Design review of a nanobody against a stress-response A/B barrel domain-containing protein

The target, a stress-response A/B barrel domain-containing protein from Actinomycetota: MRRPVPGRAGPGRTLAGHSNEGKTMFRHVVLFTWAQEATEEQKAKIAEELRRLPGVISEIRAYTVGADAGVNPGNHQFAVVADFDDVDDYLVYRDHPAHQAVIAEHIKPVLASRAAAQFEV

The starting nanobody (VHH): EVQLVESGGGLVQPGGSLTLSCAASGSTFGIDIMAWYRQAPGKKRELVAGITGSGTKLYMDSVKGRFTISRDNAKNSVYLQMNSLRAEDTAVYYCAAYEKRPRGWEEYWGQGTLVTVSS

The two are predicted to dock like this:
Amino acid sequence: MRRPVPGRAGPGRTLAGHSNEGKTMFRHVVLFTWAQEATEEQKAKIAEELRRLPGVISEIRAYTVGADAGVNPGNHQFAVVADFDDVDDYLVYRDHPAHQAVIAEHIKPVLASRAAAQFEV
Amino acid sequence: EVQLVESGGGLVQPGGSLTLSCAASGSTFGIDIMAWYRQAPGKKRELVAGITGSGTKLYMDSVKGRFTISRDNAKNSVYLQMNSLRAEDTAVYYCAAYEKRPRGWEEYWGQGTLVTVSS
């Protein structure tokens, strides 16, 4: 069982999203492909709102979002990579009202497909 | 800044109902999301329900169908109607508000109101 200790700061916090030296993190990866009718303005708004989340959800240790680079055919169009101390901290993010509002108000209206994986690193 | 004051907590029997209220005061113009959290003794604080300025409602699975969140923008208030209460709903309930800023968020918390569901 991996539970955060109350009042404990996570060792090895980083601002850059590459935090794996000597510690186990819980990594959440989600990929999106947008509906054909999604506008560039809608896609940009999603990225903007997602990037605001670390400022209110302190459990996020690292958070990277971006559009697919277009190198290979068949890729999803957008990625979110989020790191947490453990699964319990991910659950705080999953259920956070700011995150849920981004999903309900910005992502779901233009979402065609979603894929996700979560693992320890 | 913003101050949040909860009210409406109390003792209620299983199957009963309560309405929680949270009034926001101060510089409330930028508040986008209001939410209710709860914390039972020995447990982590958890989201119960949230509502955006546009009226989008969010619920944790265990309260769907039993709890309803609503908002009165004229009174800067959010309400949680709790029906079909169960012993596991016993907790201190906290109001939270999230103010969207040009480059981030501010969060504000109330002091909490106790709800006890017991025979």

The site is mostly helical. The binder's CDR1 and framework residues Tyr37 and Leu47 gather around target Pro97, CDR2 meets target Gln100 and Glu105, and CDR3 reaches target Glu49, Arg52 and Val56. Numbering runs sequentially along each chain and follows no antibody scheme.

All structures and effects on binding are computed, with each outcome judged from a predicted interface and none measured. Each design makes one mutation in the template, the best binder so far, beginning with the starting sequence.

The first design changes binder Trp105 to Tyr in CDR3, where the tryptophan rests on target Val56 and Ala98. Carrying this mutation, the binder is predicted to bind better than the start, and it becomes the template. Tyrosine keeps those contacts and adds target Arg52, so a single ring may fit better here. Elsewhere, binder Lys44 loses a salt bridge to target Asp88, and binder Lys100 comes near target Lys45.

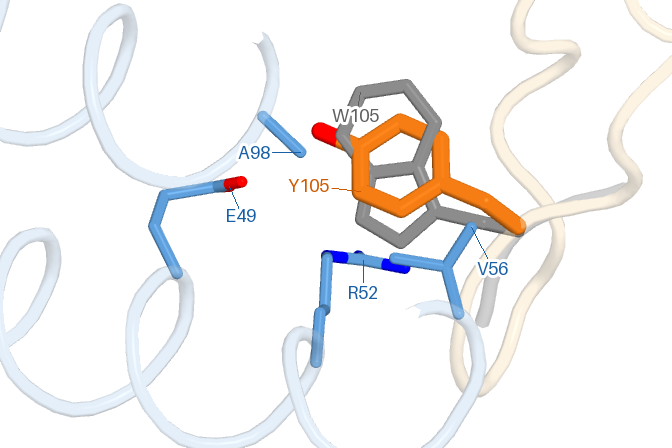
Trp105 to Tyr, with the old side chain in gray, the new in orange, and target Glu49, Arg52, Val56 and Ala98 in blue. Dashes in these pictures mark polar contacts in a single prediction; the text goes by what most predictions agree on, which may be fewer bonds.

In CDR2, binder Leu58 lies against target Gln100 and Ala101. Once Leu58 to Ser is introduced, the predicted interaction weakens sharply. The binder cannot be placed reliably, so its contacts are unknown, but serine is probably too small and polar to cover this surface.

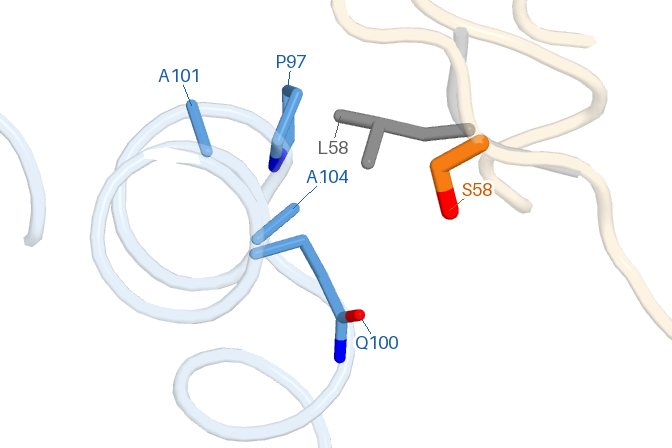
Leu58 to Ser, laid onto the template's pose, with target Pro97, Gln100, Ala101 and Ala104.

Binder Tyr105 to Phe removes the hydroxyl from the ring touching target Arg52, Val56 and Ala98. The prediction is an improvement on the template, and Phe105 is carried forward. Its contacts are the same and do not explain the gain, though a wholly nonpolar ring may better suit the valine and alanine.

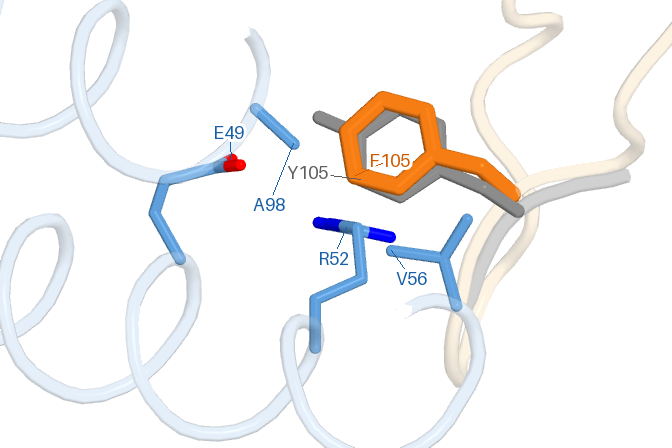
Tyr105 to Phe, with target Glu49, Arg52, Val56 and Ala98.

Binder Glu107, in CDR3, only grazes target Val56. With Glu107 to Tyr, the binder is expected to bind far less well than the template. No dependable pose emerges, and so slight an original contact leaves the loss unexplained.

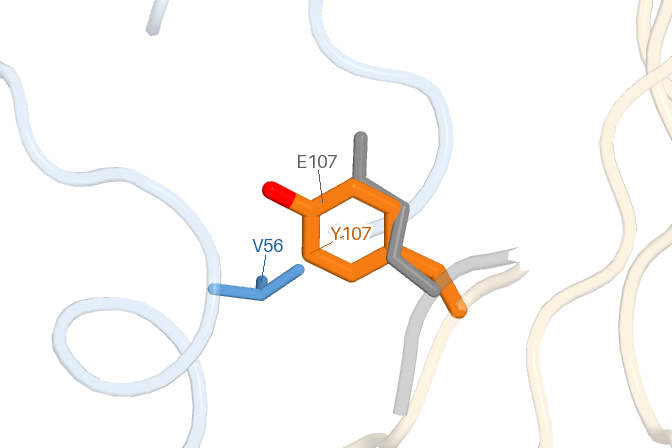
Glu107 to Tyr, laid onto the template's pose, with target Val56.

Binder Leu58 to Asn replaces a side chain that, in the current template, touches target Pro97, Gln100 and Ala101. Once it is made, the modelled interaction weakens greatly. Asparagine retains only target Gln100, and binder Met60 leaves target Asp95. Since asparagine is close to leucine in size, polarity is the likely problem.

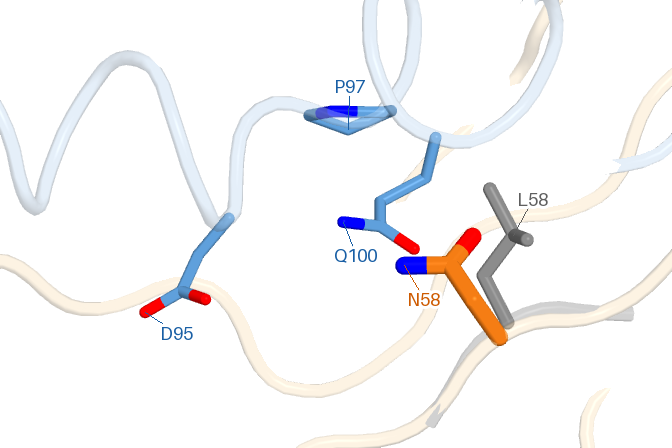
Leu58 to Asn, with the old binder laid onto the new pose beside target Asp95, Pro97 and Gln100.

Binder Leu58 to Phe puts an aromatic ring where leucine meets target Pro97, Gln100 and Ala101. The result is a predicted improvement, and this design becomes the template. The ring keeps those contacts and extends to target Ala104, probably covering more of the helix with nonpolar surface. Binder Thr56 also gains contact with target Ala104, while losing its hydrogen bond to target Glu105.

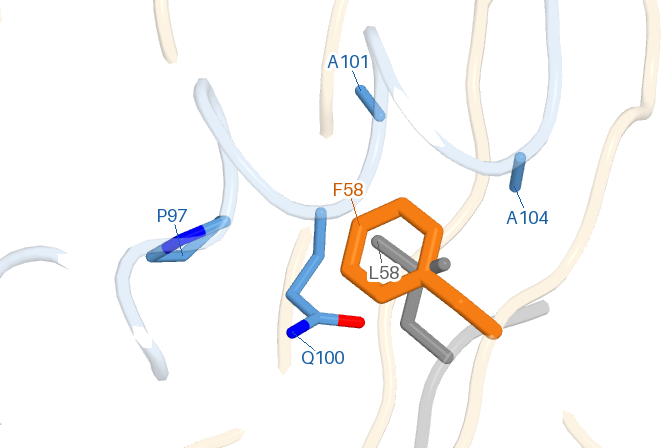
Leu58 to Phe, with target Pro97, Gln100, Ala101 and Ala104.

Binder Thr56, in CDR2, now sits against target Ala104 and Glu105. Carrying Thr56 to Leu, the binder is severely impaired in predicted binding. Leucine touches the same residues, but binder Phe58 loses target Ala104 and binder Met60 loses target Asp95. The longer side chain may push its neighbors out of position.

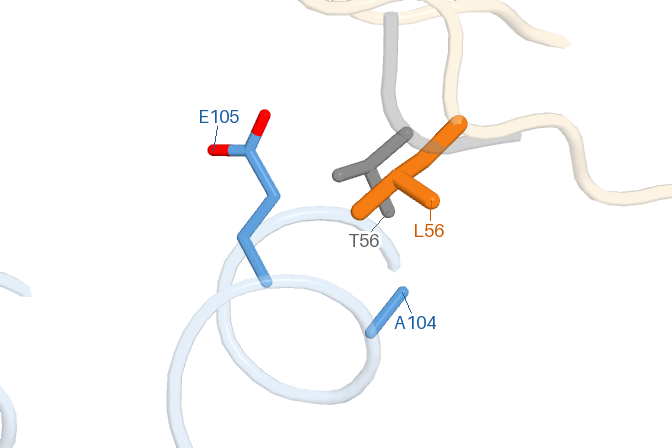
Thr56 to Leu, with target Ala104 and Glu105.

Binder Thr56 to Pro alters the same contact with target Ala104 and Glu105. With proline in place, the computed interaction is much weaker than the template's. Those contacts persist and binder Leu47 gains target Asp95, but binder Thr52 loses its hydrogen bond to target Glu105 and binder Phe58 slips off target Ala104. Proline's constrained backbone may distort CDR2.

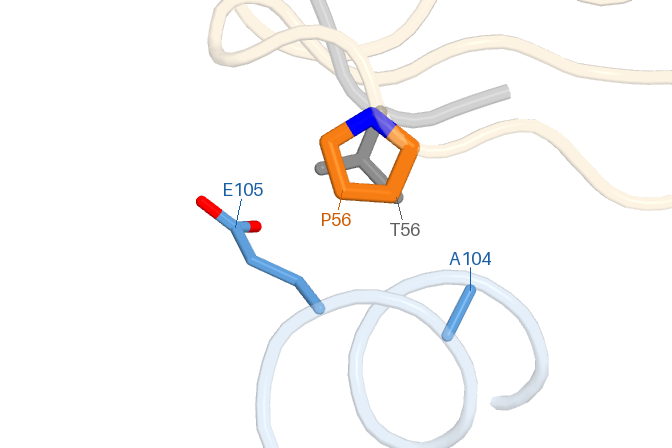
Thr56 to Pro, with target Ala104 and Glu105.

Binder Ser54 to Phe replaces a CDR2 residue that hydrogen-bonds to target Glu105. The prediction is a regression from the template. The ring leans on the glutamate without bonding to it, which is probably a poor exchange for a hydroxyl beside a charged group.

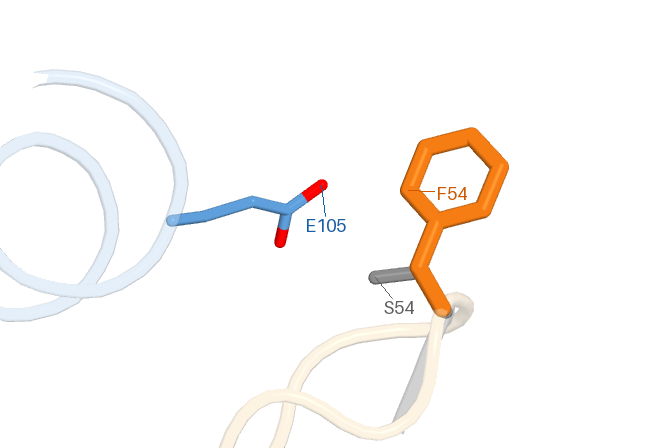
Ser54 to Phe, with target Glu105.

In CDR1, binder Ala35 touches target Pro97. Carrying Ala35 to Leu, the binder is predicted to bind far worse than the template. Leucine still meets the proline, but binder Ile33 loses target Pro97 and Ala98, and binder Arg101 loses its backbone hydrogen bond to target Arg52. The added bulk seems to prop the surfaces apart.

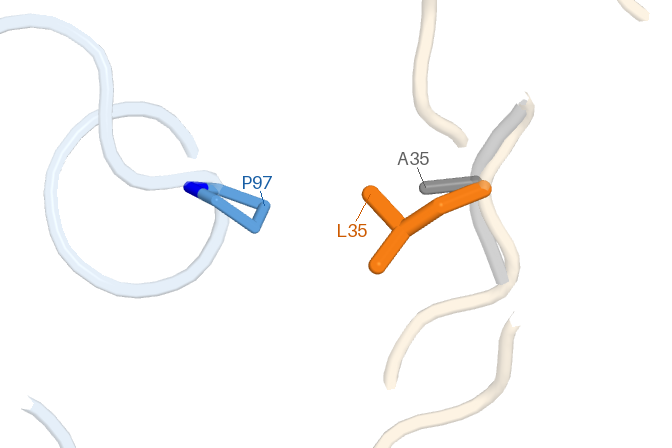
Ala35 to Leu, with the old binder laid onto the new pose beside target Pro97.

Binder Thr52, in CDR2, contacts target Ala101 and hydrogen-bonds to target Glu105. Once Thr52 to His is introduced, the modelled interaction weakens steeply. Histidine still touches the glutamate but loses both the bond and the alanine, and binder Met60 leaves target Asp95. The ring probably cannot reproduce the small hydroxyl's geometry. A restored bond from binder Thr56 to target Glu105 and closer contact between binder Glu107 and target Val56 do not compensate.

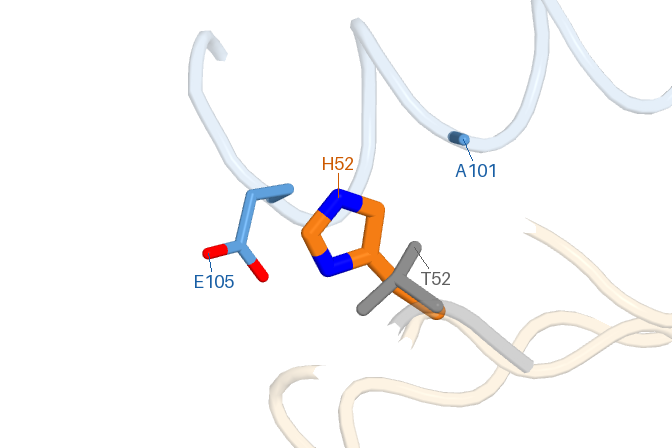
Thr52 to His, with target Ala101 and Glu105.

Binder Phe58 to Pro exchanges the ring that spans target Pro97, Gln100, Ala101 and Ala104. The computed outcome is a large step back from the template. The binder's placement is uncertain, but proline plausibly both uncovers the target helix and disturbs the binder's backbone.

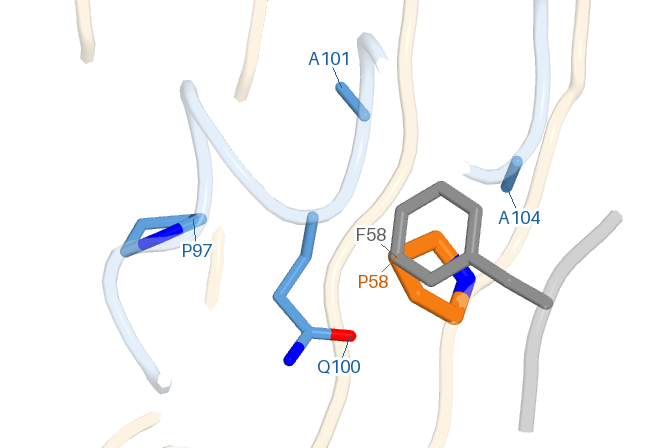
Phe58 to Pro, laid onto the template's pose, with target Pro97, Gln100, Ala101 and Ala104.

In CDR3, binder Arg101 makes a backbone hydrogen bond to target Arg52. With Arg101 to Ala, the binder falls below the template in predicted binding. The bond survives, so the contacts offer no explanation. The arginine side chain may help shape the loop.

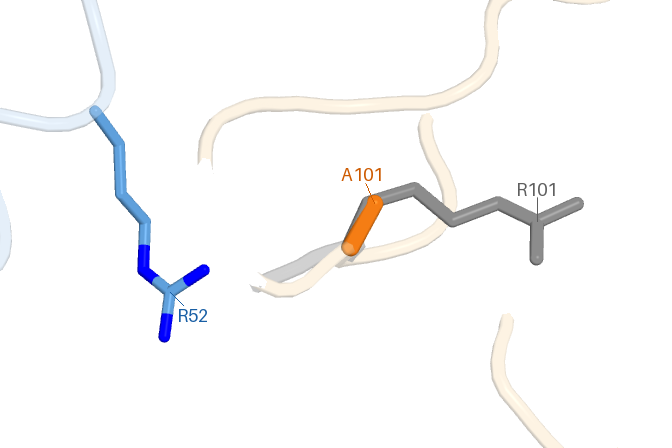
Arg101 to Ala, with target Arg52.

Nearby, binder Arg103 just brushes target Arg52 and Gly55. Once Arg103 to Tyr is introduced, the predicted interaction weakens. Tyrosine stays equally marginal, while binder Met60 loses target Asp95 elsewhere in the interface. No local cause is evident.

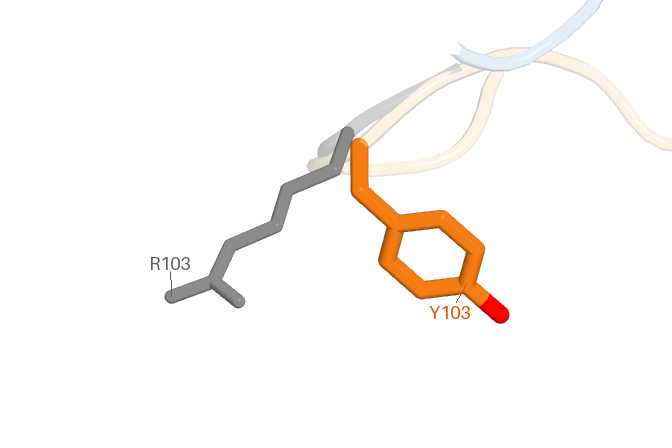
Arg103 to Tyr, with no target residue near enough to be drawn.

Binder Tyr98 to Asn changes a CDR3 ring lying against target Val56, His96 and Pro97. The design is a predicted regression from the template. The binder adopts a different pose, in which asparagine touches target Gly55 and hydrogen-bonds to its backbone. The tyrosine probably helps set the pose by bridging separate stretches of the target.

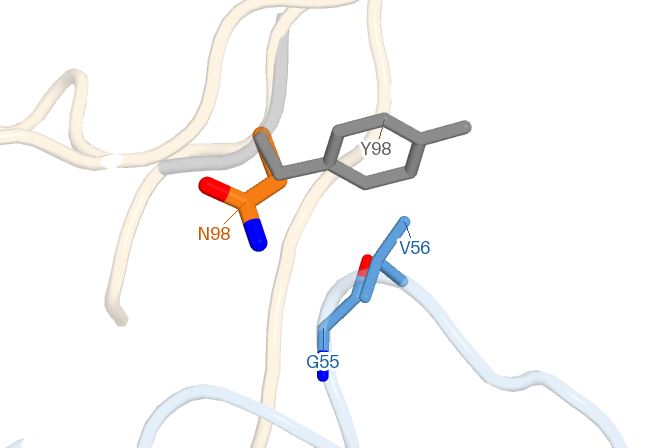
Tyr98 to Asn, with the old binder laid onto the new pose beside target Gly55 and Val56.

Binder Thr52 to Ile puts a branched nonpolar side chain where threonine touches target Ala101 and bonds to target Glu105. Carrying it, the binder is greatly impaired in computed binding. Isoleucine touches both residues but cannot make the bond, and binder Phe58 loses target Ala104. Taken with the histidine design, this suggests that the position needs a compact hydrogen-bond donor.

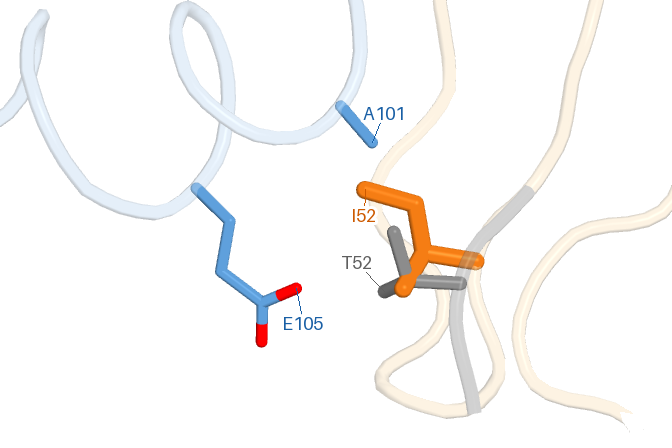
Thr52 to Ile, with target Ala101 and Glu105.

Binder Phe58 to Trp enlarges the ring on target Pro97, Gln100, Ala101 and Ala104. With this mutation in place, the predicted interaction weakens sharply. Tryptophan loses target Ala104 while keeping the others, and binder Met60 parts from target Asp95. The larger ring probably cannot settle as phenylalanine does.

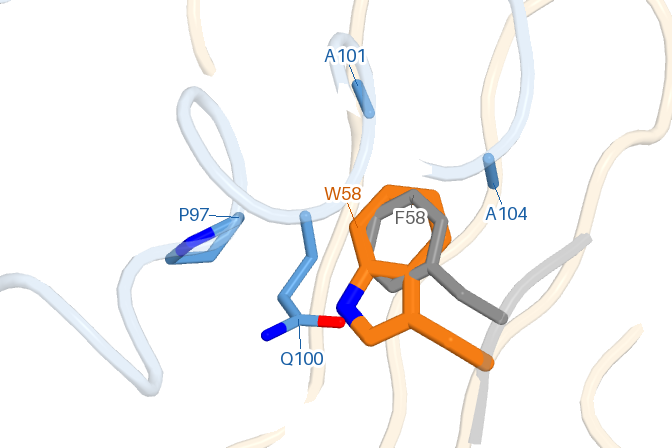
Phe58 to Trp, with target Pro97, Gln100, Ala101 and Ala104.

Binder Lys100 to Trp replaces a CDR3 residue that forms a salt bridge with target Glu49, touches target Arg52, and lies near the like charges of that arginine and target Lys45. The prediction is a large regression from the template. Tryptophan contacts target Arg52 and Val56, but the salt bridge is gone, binder Ala35 and Leu47 leave target Pro97, and binder Thr52 fits less closely against target Glu105. The lost charge pair and extra bulk probably outweigh any relief from repulsion.

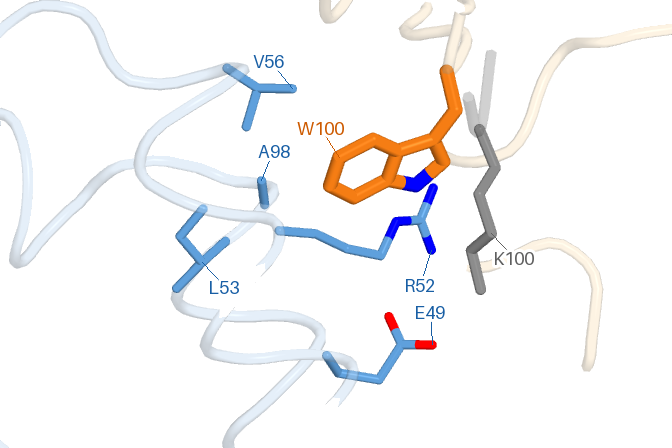
Lys100 to Trp, with target Glu49, Arg52, Leu53, Val56 and Ala98.

The best design overall differs from the start by Leu58 to Phe and Trp105 to Phe: EVQLVESGGGLVQPGGSLTLSCAASGSTFGIDIMAWYRQAPGKKRELVAGITGSGTKFYMDSVKGRFTISRDNAKNSVYLQMNSLRAEDTAVYYCAAYEKRPRGFEEYWGQGTLVTVSS

It is predicted to bind far better than the start, although its modelled interface carries only moderate confidence.

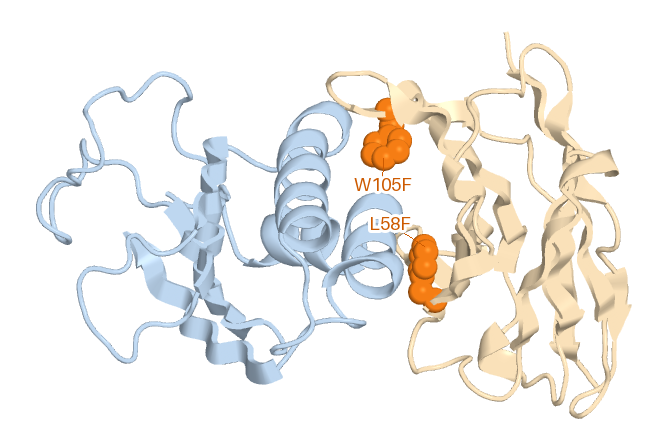
The whole final complex, with the target in pale blue, the binder in pale orange, and the side chains that differ from the start as orange spheres.

Against this target, the predictions favor nonpolar single rings at binder positions 58 and 105. Phe58 covers the target helix from Pro97 to Ala104, and Phe105 lies against target Arg52, Val56 and Ala98. Tryptophan does worse at both positions, and serine, asparagine and proline do far worse at 58. The predictions also favor keeping the ring of binder Tyr98 and a small residue at binder position 35, both against target Pro97. Binder Ile33, Tyr37 and Leu47 surround that proline too, but remain untested.

At the polar parts of the site, the predictions favor small hydroxyl side chains at binder positions 52, 54 and 56 around target Glu105, with Thr52 and Ser54 supplying hydrogen bonds. They also favor binder Lys100 paired with target Glu49, next to the CDR3 backbone bonds to target Arg52. They argue against bulk at these positions or proline at 56, and against treating binder Arg101, Arg103 and Glu107 as free to change merely because their side chains make little contact.